# Designing a minibinder for a Hymenobacter STAS domain

A surface that mixes acidic and hydrophobic side chains poses a chemical problem: covering its nonpolar groups is favorable, but taking water away from the neighboring carboxylates is costly. The strands, loops and helix that form this site on a STAS domain-containing protein from Hymenobacter present such a mixture.

The target sequence was: MEIHREILPESYLLILAEDHTHPEEYGLARALQQAARSGKPSIWVDCSSLRHISGRALALLTSYCQRLRRRNTQLVLCHLAEEVQDSLKDTPEAACPPIVPTLLDAELYCHAAHQSTSPSPSTTTAGWGVALS

The starting design was a helical minibinder of 72 residues: FWRRIERRFLRYARRGIPPRSMYNLLRYRVLRFVRRNFAGSPFPPRIRRAALRRFRRLFRYDLRRFLRAARQ

The two are predicted to dock like this:
């Protein structure tokens, strides 16, 4: 697995790509550790170049998602191909990080999670997100 | 703003970031800019569409130019 990173204003972005020479997810644990140390309020994972997510990779992502949640840091997956997302339907919801369609949706998701410390907004916020995207 | 998008595109391409992820990331930066600078506007869909049209042209043009330059 090839991993690229990009520092965004409010997040640490990980870009996952298939690497035919190193199919093991060894570098993923290291990349997630570095992202967790970044101090960014969220971590976004771009999966657009993946054709599958291994059980080991999903376990790593979920473990860090749960650990980071205790520090009020959100980890979300985005840009999953339909076949990849369909393959995750059999995974328990508690064993999978939140999935959103795009990077902009990841930003909206993380902003909403931050605001959840006050009375929750209605579904009207979701309507605005659709109109803006 | 658009010159910054072009500079970022070239930087990402030189780093070997996959084209789909470059598109996603640059598109996000364009849409975030529109949202941040036009948050009070009643016309977000029109402004958004115009920005996306310009981004798509720029992305196609810069990809060809970069590939051509890399082959020289």
């Amino acid at each position: 697995m090839e991993i690229h990173r990009e520092i965004l204003p409010e997040s640490y972005l990980l870009i996952l790509a298939e690497d035919h020479t190193h199919p093991e997810e060894y570098g993923l644990a290291r990349a997630l550790q570095q992202a967790a140390r970044s101090g960014k309020p969220s971590i976004w994972v771009d999966c657009s170049s993946l054709r599958h997510i291994s059980g080991r990779a999903l376990a790593l992502l979920t473990s860090y998602c749960q650990r980071l949640r205790r520090r009020n840091t959100q980890l979300v997956l985005c840009h999953l191909a339909e076949e990849v997302q369909d393959s995750l339907k059999d995974t328990p919801e508690a064993a999978c990080p939140p999935i959103v369609p795009t990077l902009l949706d990841a930003e909206l998701y993380c902003h909403a999670a931050h605001q959840s410390t006050s009375p929750s907004p209605s579904t009207t916020t979701a309507g605005w997100g659709v109109a803006l995207s | 703003f658009w010159r910054r998008i072009e500079r970022r595109f070239l930087r990402y391409a030189r780093r070997g970031i996959p084209p789909r992820s470059m598109y996603n990331l640059l598109r996000y930066r364009v849409l975030r800019f529109v949202r941040r600078n036009f948050a009070g506007s009643p016309f977000p869909p029109r402004i958004r569409r115009a920005a996306l049209r310009r981004f798509r042209r720029l992305f196609r043009y810069d990809l060809r130019r970069f590939l051509r330059a890399a082959r020289q």

All structures and outcomes were computed rather than measured, with each mutation assessed from a model of the complex and the quality of its interface. Every design was made from, and compared with, the best one so far, called the incumbent. Residues belong to the binder unless identified as the target's.

## Design 1: I17A/R36K

I17A/R36K ranked far worse than the starting design. Loop residue I17 had rested against target H4 and I15, while R36 in helix 2 had paired with target E10. The mutant could not be placed reliably on the target. Since lysine retains the positive charge, lost hydrophobic bulk at position 17 seemed the likelier cause.

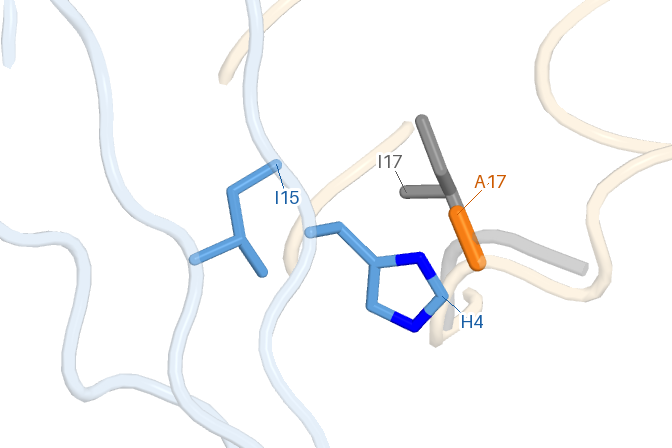
I17A beside target H4 and I15, with the old side chain gray, the new one orange and target residues blue. Each close-up shows one of several predicted models, with close polar atoms joined by dashes; a bond that most other predictions lack is treated as absent in the text.

## Design 2: Y28N/R32Y

With Y28N/R32Y, predicted affinity decreased sharply. In helix 2, Y28 had lain against target W44, L103, L104 and E107, hydrogen-bonding to the last, and R32 had formed salt bridges with target E10 and E107. No dependable binding geometry emerged, so the loss of the ring at 28, the charge at 32, or both could have been responsible.

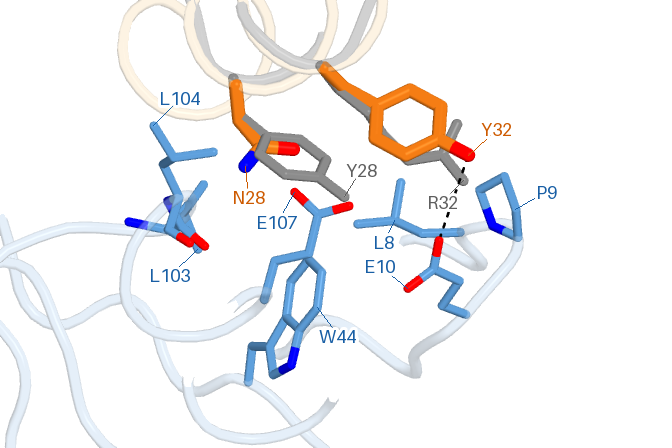
Y28N/R32Y near target E10, W44, L103, L104 and E107.

## Design 3: F66H

F66H outperformed the starting design in silico and became the incumbent. Neither phenylalanine nor the more polar histidine made a persistent target contact from this helix 3 position, so the contacts did not explain the gain.

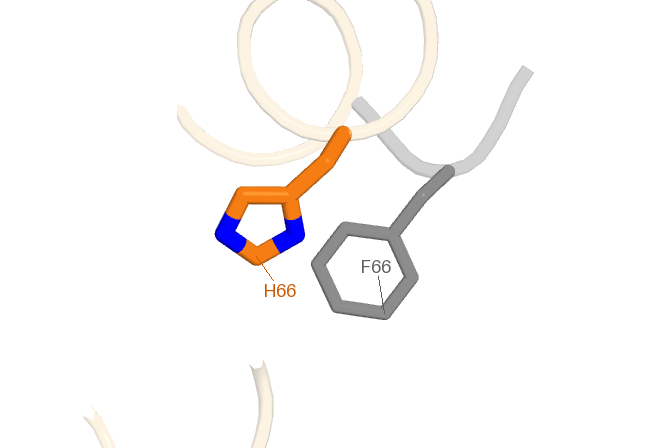
F66H, with no target residue near enough to show.

## Design 4: P18Y/S21Y

P18Y/S21Y greatly underperformed the incumbent in silico. In the loop, Y18 lost proline's contact with target S49. In helix 2, Y21 still touched target I15 but hydrogen-bonded to target H4 instead of S48. The binder shifted, separating Y12 from target E6 and R15 from the backbone of target R5, which suggested that the original arrangement could not accommodate the added bulk.

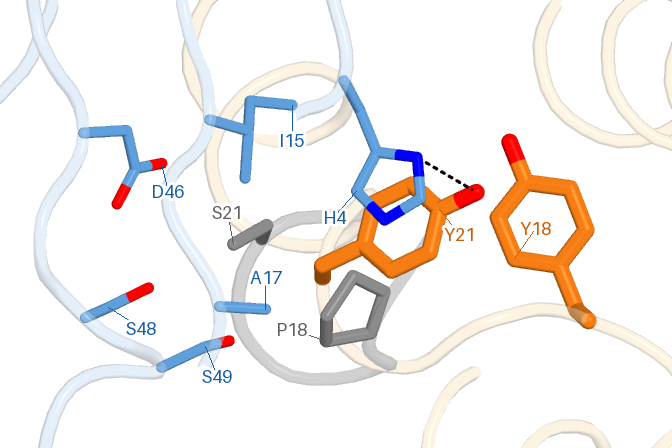
P18Y/S21Y among target H4, I15, S48 and S49.

## Design 5: R35K

R35K left predicted affinity essentially unchanged and was not kept. The arginine, in helix 2, had formed a salt bridge with target E107, whereas lysine only grazed target E107 and L108. A close ion pair here therefore appeared dispensable, at least while the positive charge remained.

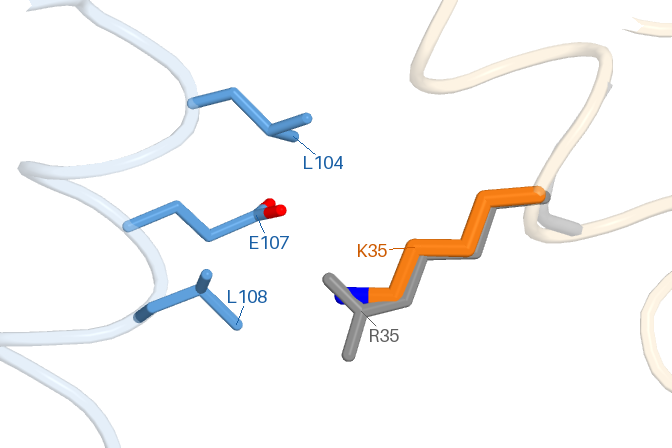
R35K beside target L104, E107 and L108.

## Design 6: I17Q/Y28F

The I17Q/Y28F design ranked far worse. Q17 stayed against target I15 but lost target H4. F28 preserved the aromatic packing but, lacking a hydroxyl, could not hydrogen-bond to target E107. Either the more polar loop residue or the missing bond might have accounted for the decline.

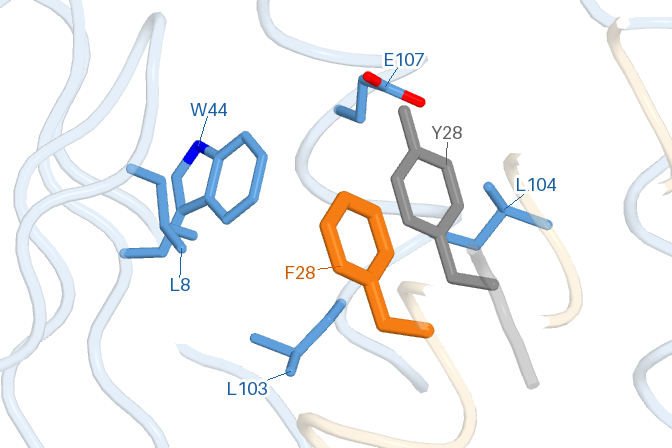
Y28F near target W44, L103, L104 and E107, with the old binder superimposed on the new pose.

## Design 7: I17W/R46E

Predicted affinity increased with I17W/R46E, and both mutations joined F66H in the incumbent. W17 kept the contacts with target H4 and I15 and extended to target E6. P18 also reached target I15, although R15 lost its bond to the backbone of target R5. Broader coverage of the strands by the indole was a plausible explanation, but R46E in helix 3 might have contributed despite making no lasting contact.

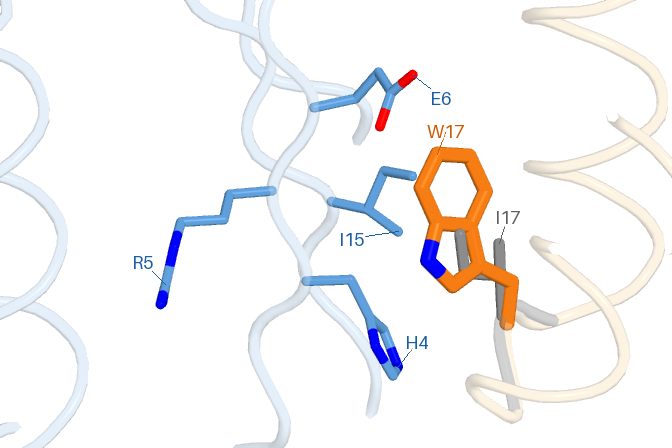
I17W against target H4, R5, E6 and I15.

## Design 8: P44A/A70L

P44A/A70L ranked better and was carried forward. Both positions lay in helix 3, without sustained target contact before or after. Replacing a proline can stabilize a helix, but the contacts offered no explanation, and neither mutation was tested alone.

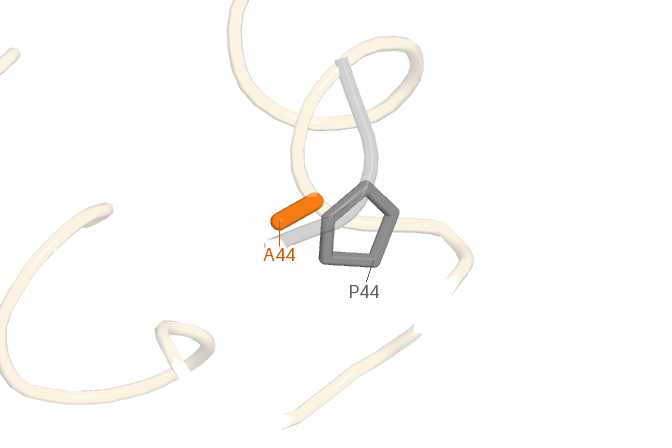
P44A, with no target residue within drawing distance.

## Design 9: S21G

S21G ranked level with the incumbent and was not adopted. Serine had touched target I15 and hydrogen-bonded to target S48, while glycine made only glancing contacts there. Together with design 4, this suggested that small size might matter more than the hydroxyl at position 21.

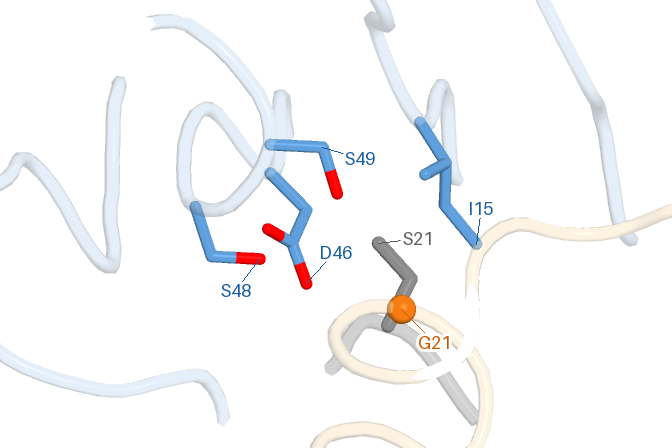
S21G near target I15, D46, S48 and S49.

## Design 10: P18F/R35E

P18F/R35E decreased predicted affinity. F18 retained contact with target S49 but exchanged target I15 for A17, and E35 lost the salt bridge to target E107. The ring may have fitted the loop less well than compact, rigid proline, and the charge reversal may also have been unfavorable near an acidic surface.

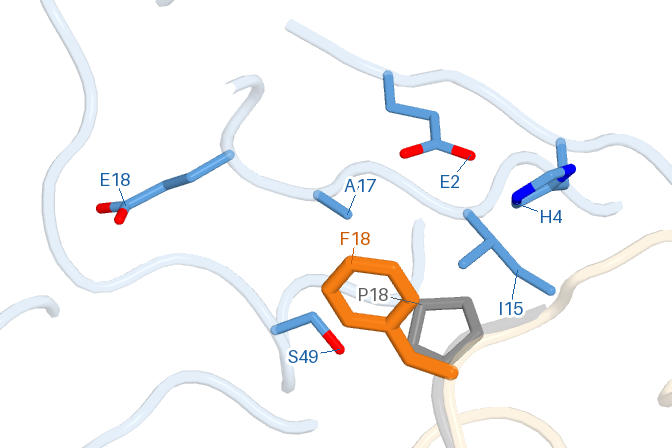
P18F with target H4, I15, A17 and S49.

## Design 11: P18F/R35S

P18F/R35S underperformed in silico by a wide margin. F18 now touched only target A17, giving up target I15 and S49, while S35 had no regular partner. The shared P18F mutation was a suspect in both this design and the previous one, but the contacts at position 35 did not explain why the serine version fell further.

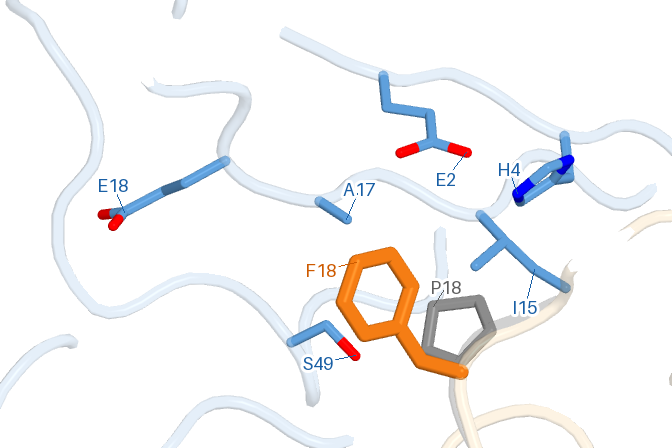
P18F in the vicinity of target I15, A17 and S49.

## Design 12: R11Q/R20L

R11Q/R20L performed about as well as the incumbent in silico and did not replace it. In helix 1, Q11 lost the salt bridge to target E6, but R8 formed one, possibly compensating. In helix 2, L20 remained against target S48 without arginine's hydrogen bond to its backbone, apparently at little cost.

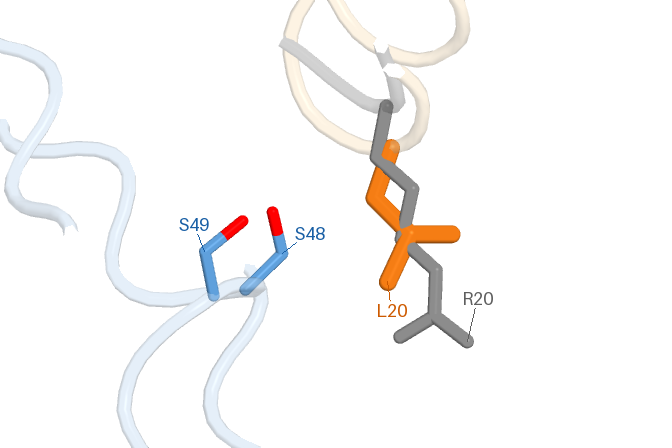
R20L beside target S48 and S49.

## Design 13: N24L/L25Y

The helix 2 pair N24L/L25Y ranked worse. L24 still touched target H79 but could not reproduce asparagine's hydrogen bonds to target D46 and S48. Y25 kept leucine's neighbors, target E6, L8, L13 and L103, while R11 and R29 lost their salt bridges to target E6 and R8 gained one. Lost polar bonds or crowding by the tyrosine could each have contributed.

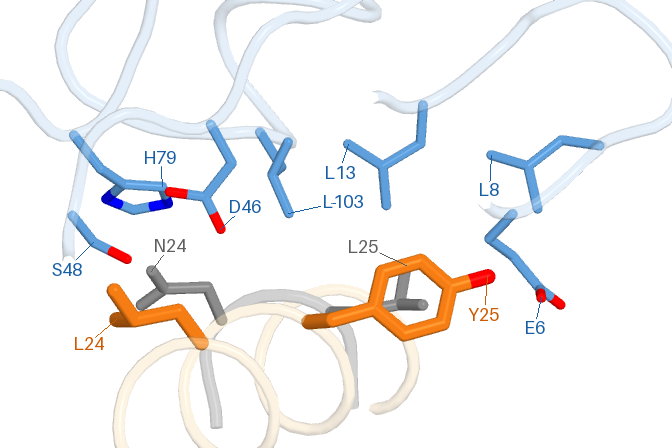
N24L/L25Y among target E6, L8, L13, D46, S48, H79 and L103.

## Design 14: R29M/R32A

Predicted affinity held steady with R29M/R32A, leaving the incumbent in place. Helix 2 lost salt bridges to target E6 and E107, and M29 merely brushed target L8. Other arginines, including a newly engaged R8 at target E6, probably made those bridges redundant.

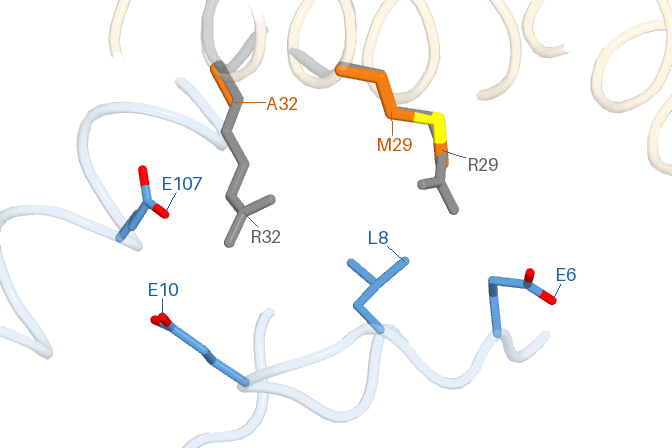
R29M/R32A near target E6, L8, E10 and E107.

## Design 15: R15E/L25D

R15E/L25D caused a large decrease in predicted affinity. E15, in helix 1, lost the salt bridge to target E6, and D25 retained only target L13 among leucine's partners. The binder moved, breaking the bonds of Y12 to target E6 and R32 to target E107. Both carboxylates were plausibly repelled by target E6, and D25 also brought charge to a hydrophobic patch.

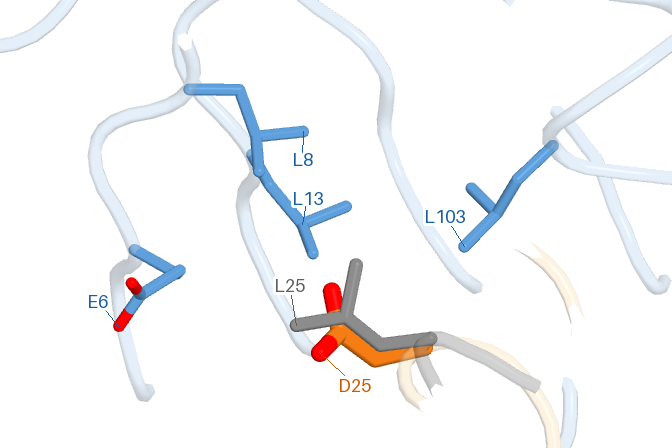
L25D beside target E6, L8, L13 and L103.

## Design 16: R32E/R48H

R32E/R48H underperformed in silico. E32 replaced a salt bridge with a negative charge close to target E107, whereas position 48 in helix 3 had no stable contact in either form. Because alanine had been tolerated at 32 in design 14, repulsion was a likelier cause than the missing bridge, although an effect of R48H could not be excluded.

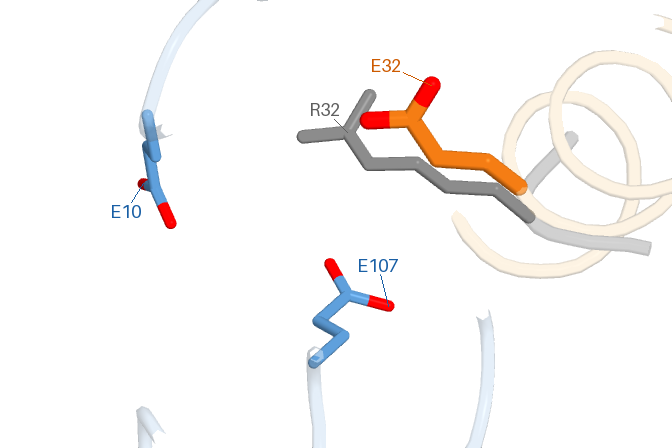
R32E near target E10 and E107.

## Design 17: S21G/R71A

S21G/R71A made no appreciable difference to the ranking and was set aside. Glycine again gave up the hydrogen bond to target S48 as P18 gained contact with target H4, perhaps offsetting the loss. Position 71, in helix 3, had no consistent partner as arginine or alanine.

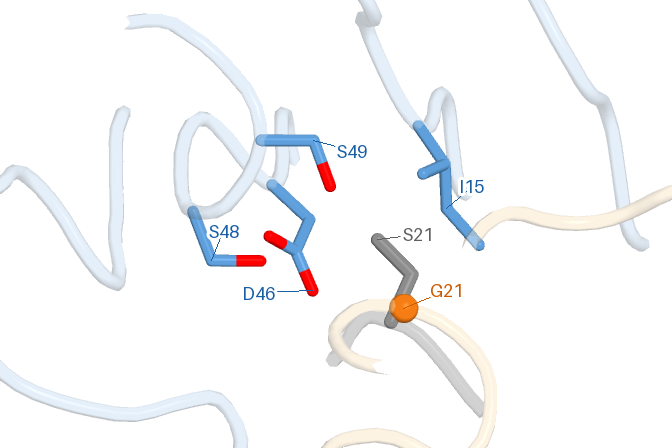
S21G alongside target I15, D46, S48 and S49.

## Design 18: L25M/Y28D

L25M/Y28D ranked far worse. The original residues had together covered target L8, L13, W44, L103 and L104, and the mutant yielded no trustworthy complex. Methionine is a fairly conservative replacement for leucine, so exchanging the aromatic ring for a carboxylate near target E107 was probably the more damaging mutation.

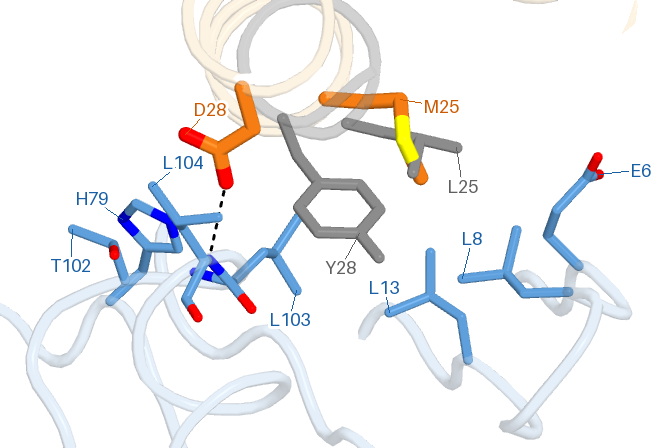
L25M/Y28D with target L8, L13, L103 and L104.

## Design 19: W17F/S21G

W17F/S21G roughly matched the incumbent in silico and was not retained. F17 covered target H4 and I15 without reaching target E6, and G21 lost the bond to target S48. In possible compensation, R15 regained its bond to the backbone of target R5, and P18 added contacts with target H4 and A17.

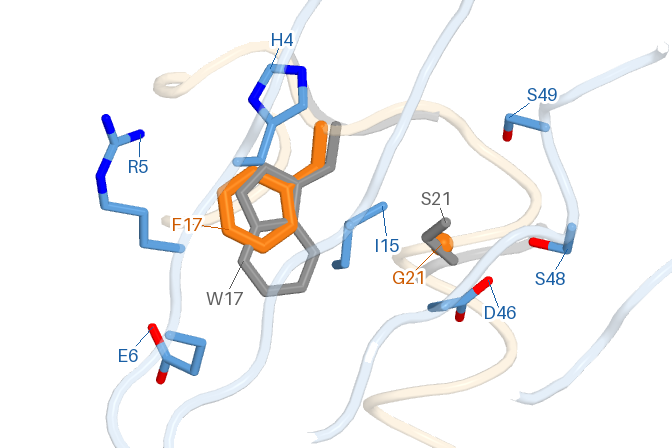
W17F/S21G among target H4, R5, E6, I15 and S48.

## The resulting binder

Design 8 was the best overall. Carrying I17W/P44A/R46E/F66H/A70L, it ranked far better than the starting design, and its interface was predicted with confidence.

Its sequence was: FWRRIERRFLRYARRGWPPRSMYNLLRYRVLRFVRRNFAGSPFAPEIRRAALRRFRRLFRYDLRRHLRALRQ

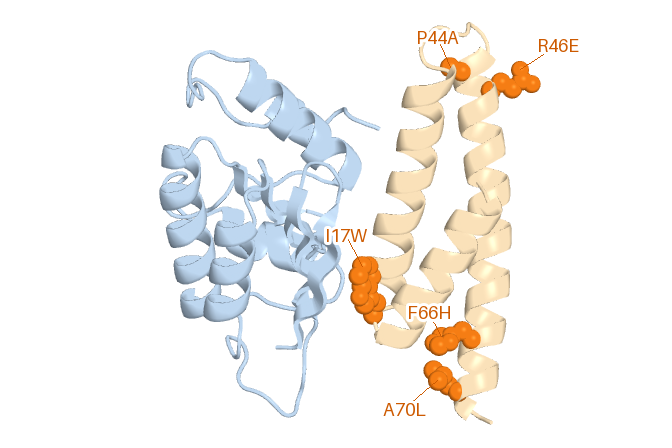
The final complex, with the target pale blue, the binder pale orange and side chains that differ from the start as orange spheres.

## What this target asks of a binder

The predictions favored a hydrophobic center on helix 2, with L25 against target L8, L13 and L103, Y28 against target W44, L103 and L104, and L31 beside target L104. Hydrogen bonds flanked this center, from Y28 to target E107 and from N24 to target D46 and S48. Every design that altered position 24, 25 or 28 ranked lower, although each involved paired mutations.

Over target H4 and I15, the models preferred a large hydrophobic residue at 17, with tryptophan and phenylalanine designs performing comparably. Its best neighbors were compact: proline at 18 and serine or glycine at 21. Around target E6 and E107, the favored design offered tyrosine hydroxyls at 12 and 28 and arginines at 11, 15, 29, 32 and 35, several of the arginines being replaceable. Helix 3 also yielded gains that direct contacts did not explain.

The predictions argued against aromatic bulk at 18 and 21, small or polar residues at 17, and acidic residues at 15, 25, 28 and 32, where the binder faced the target's own carboxylates or its hydrophobic patch.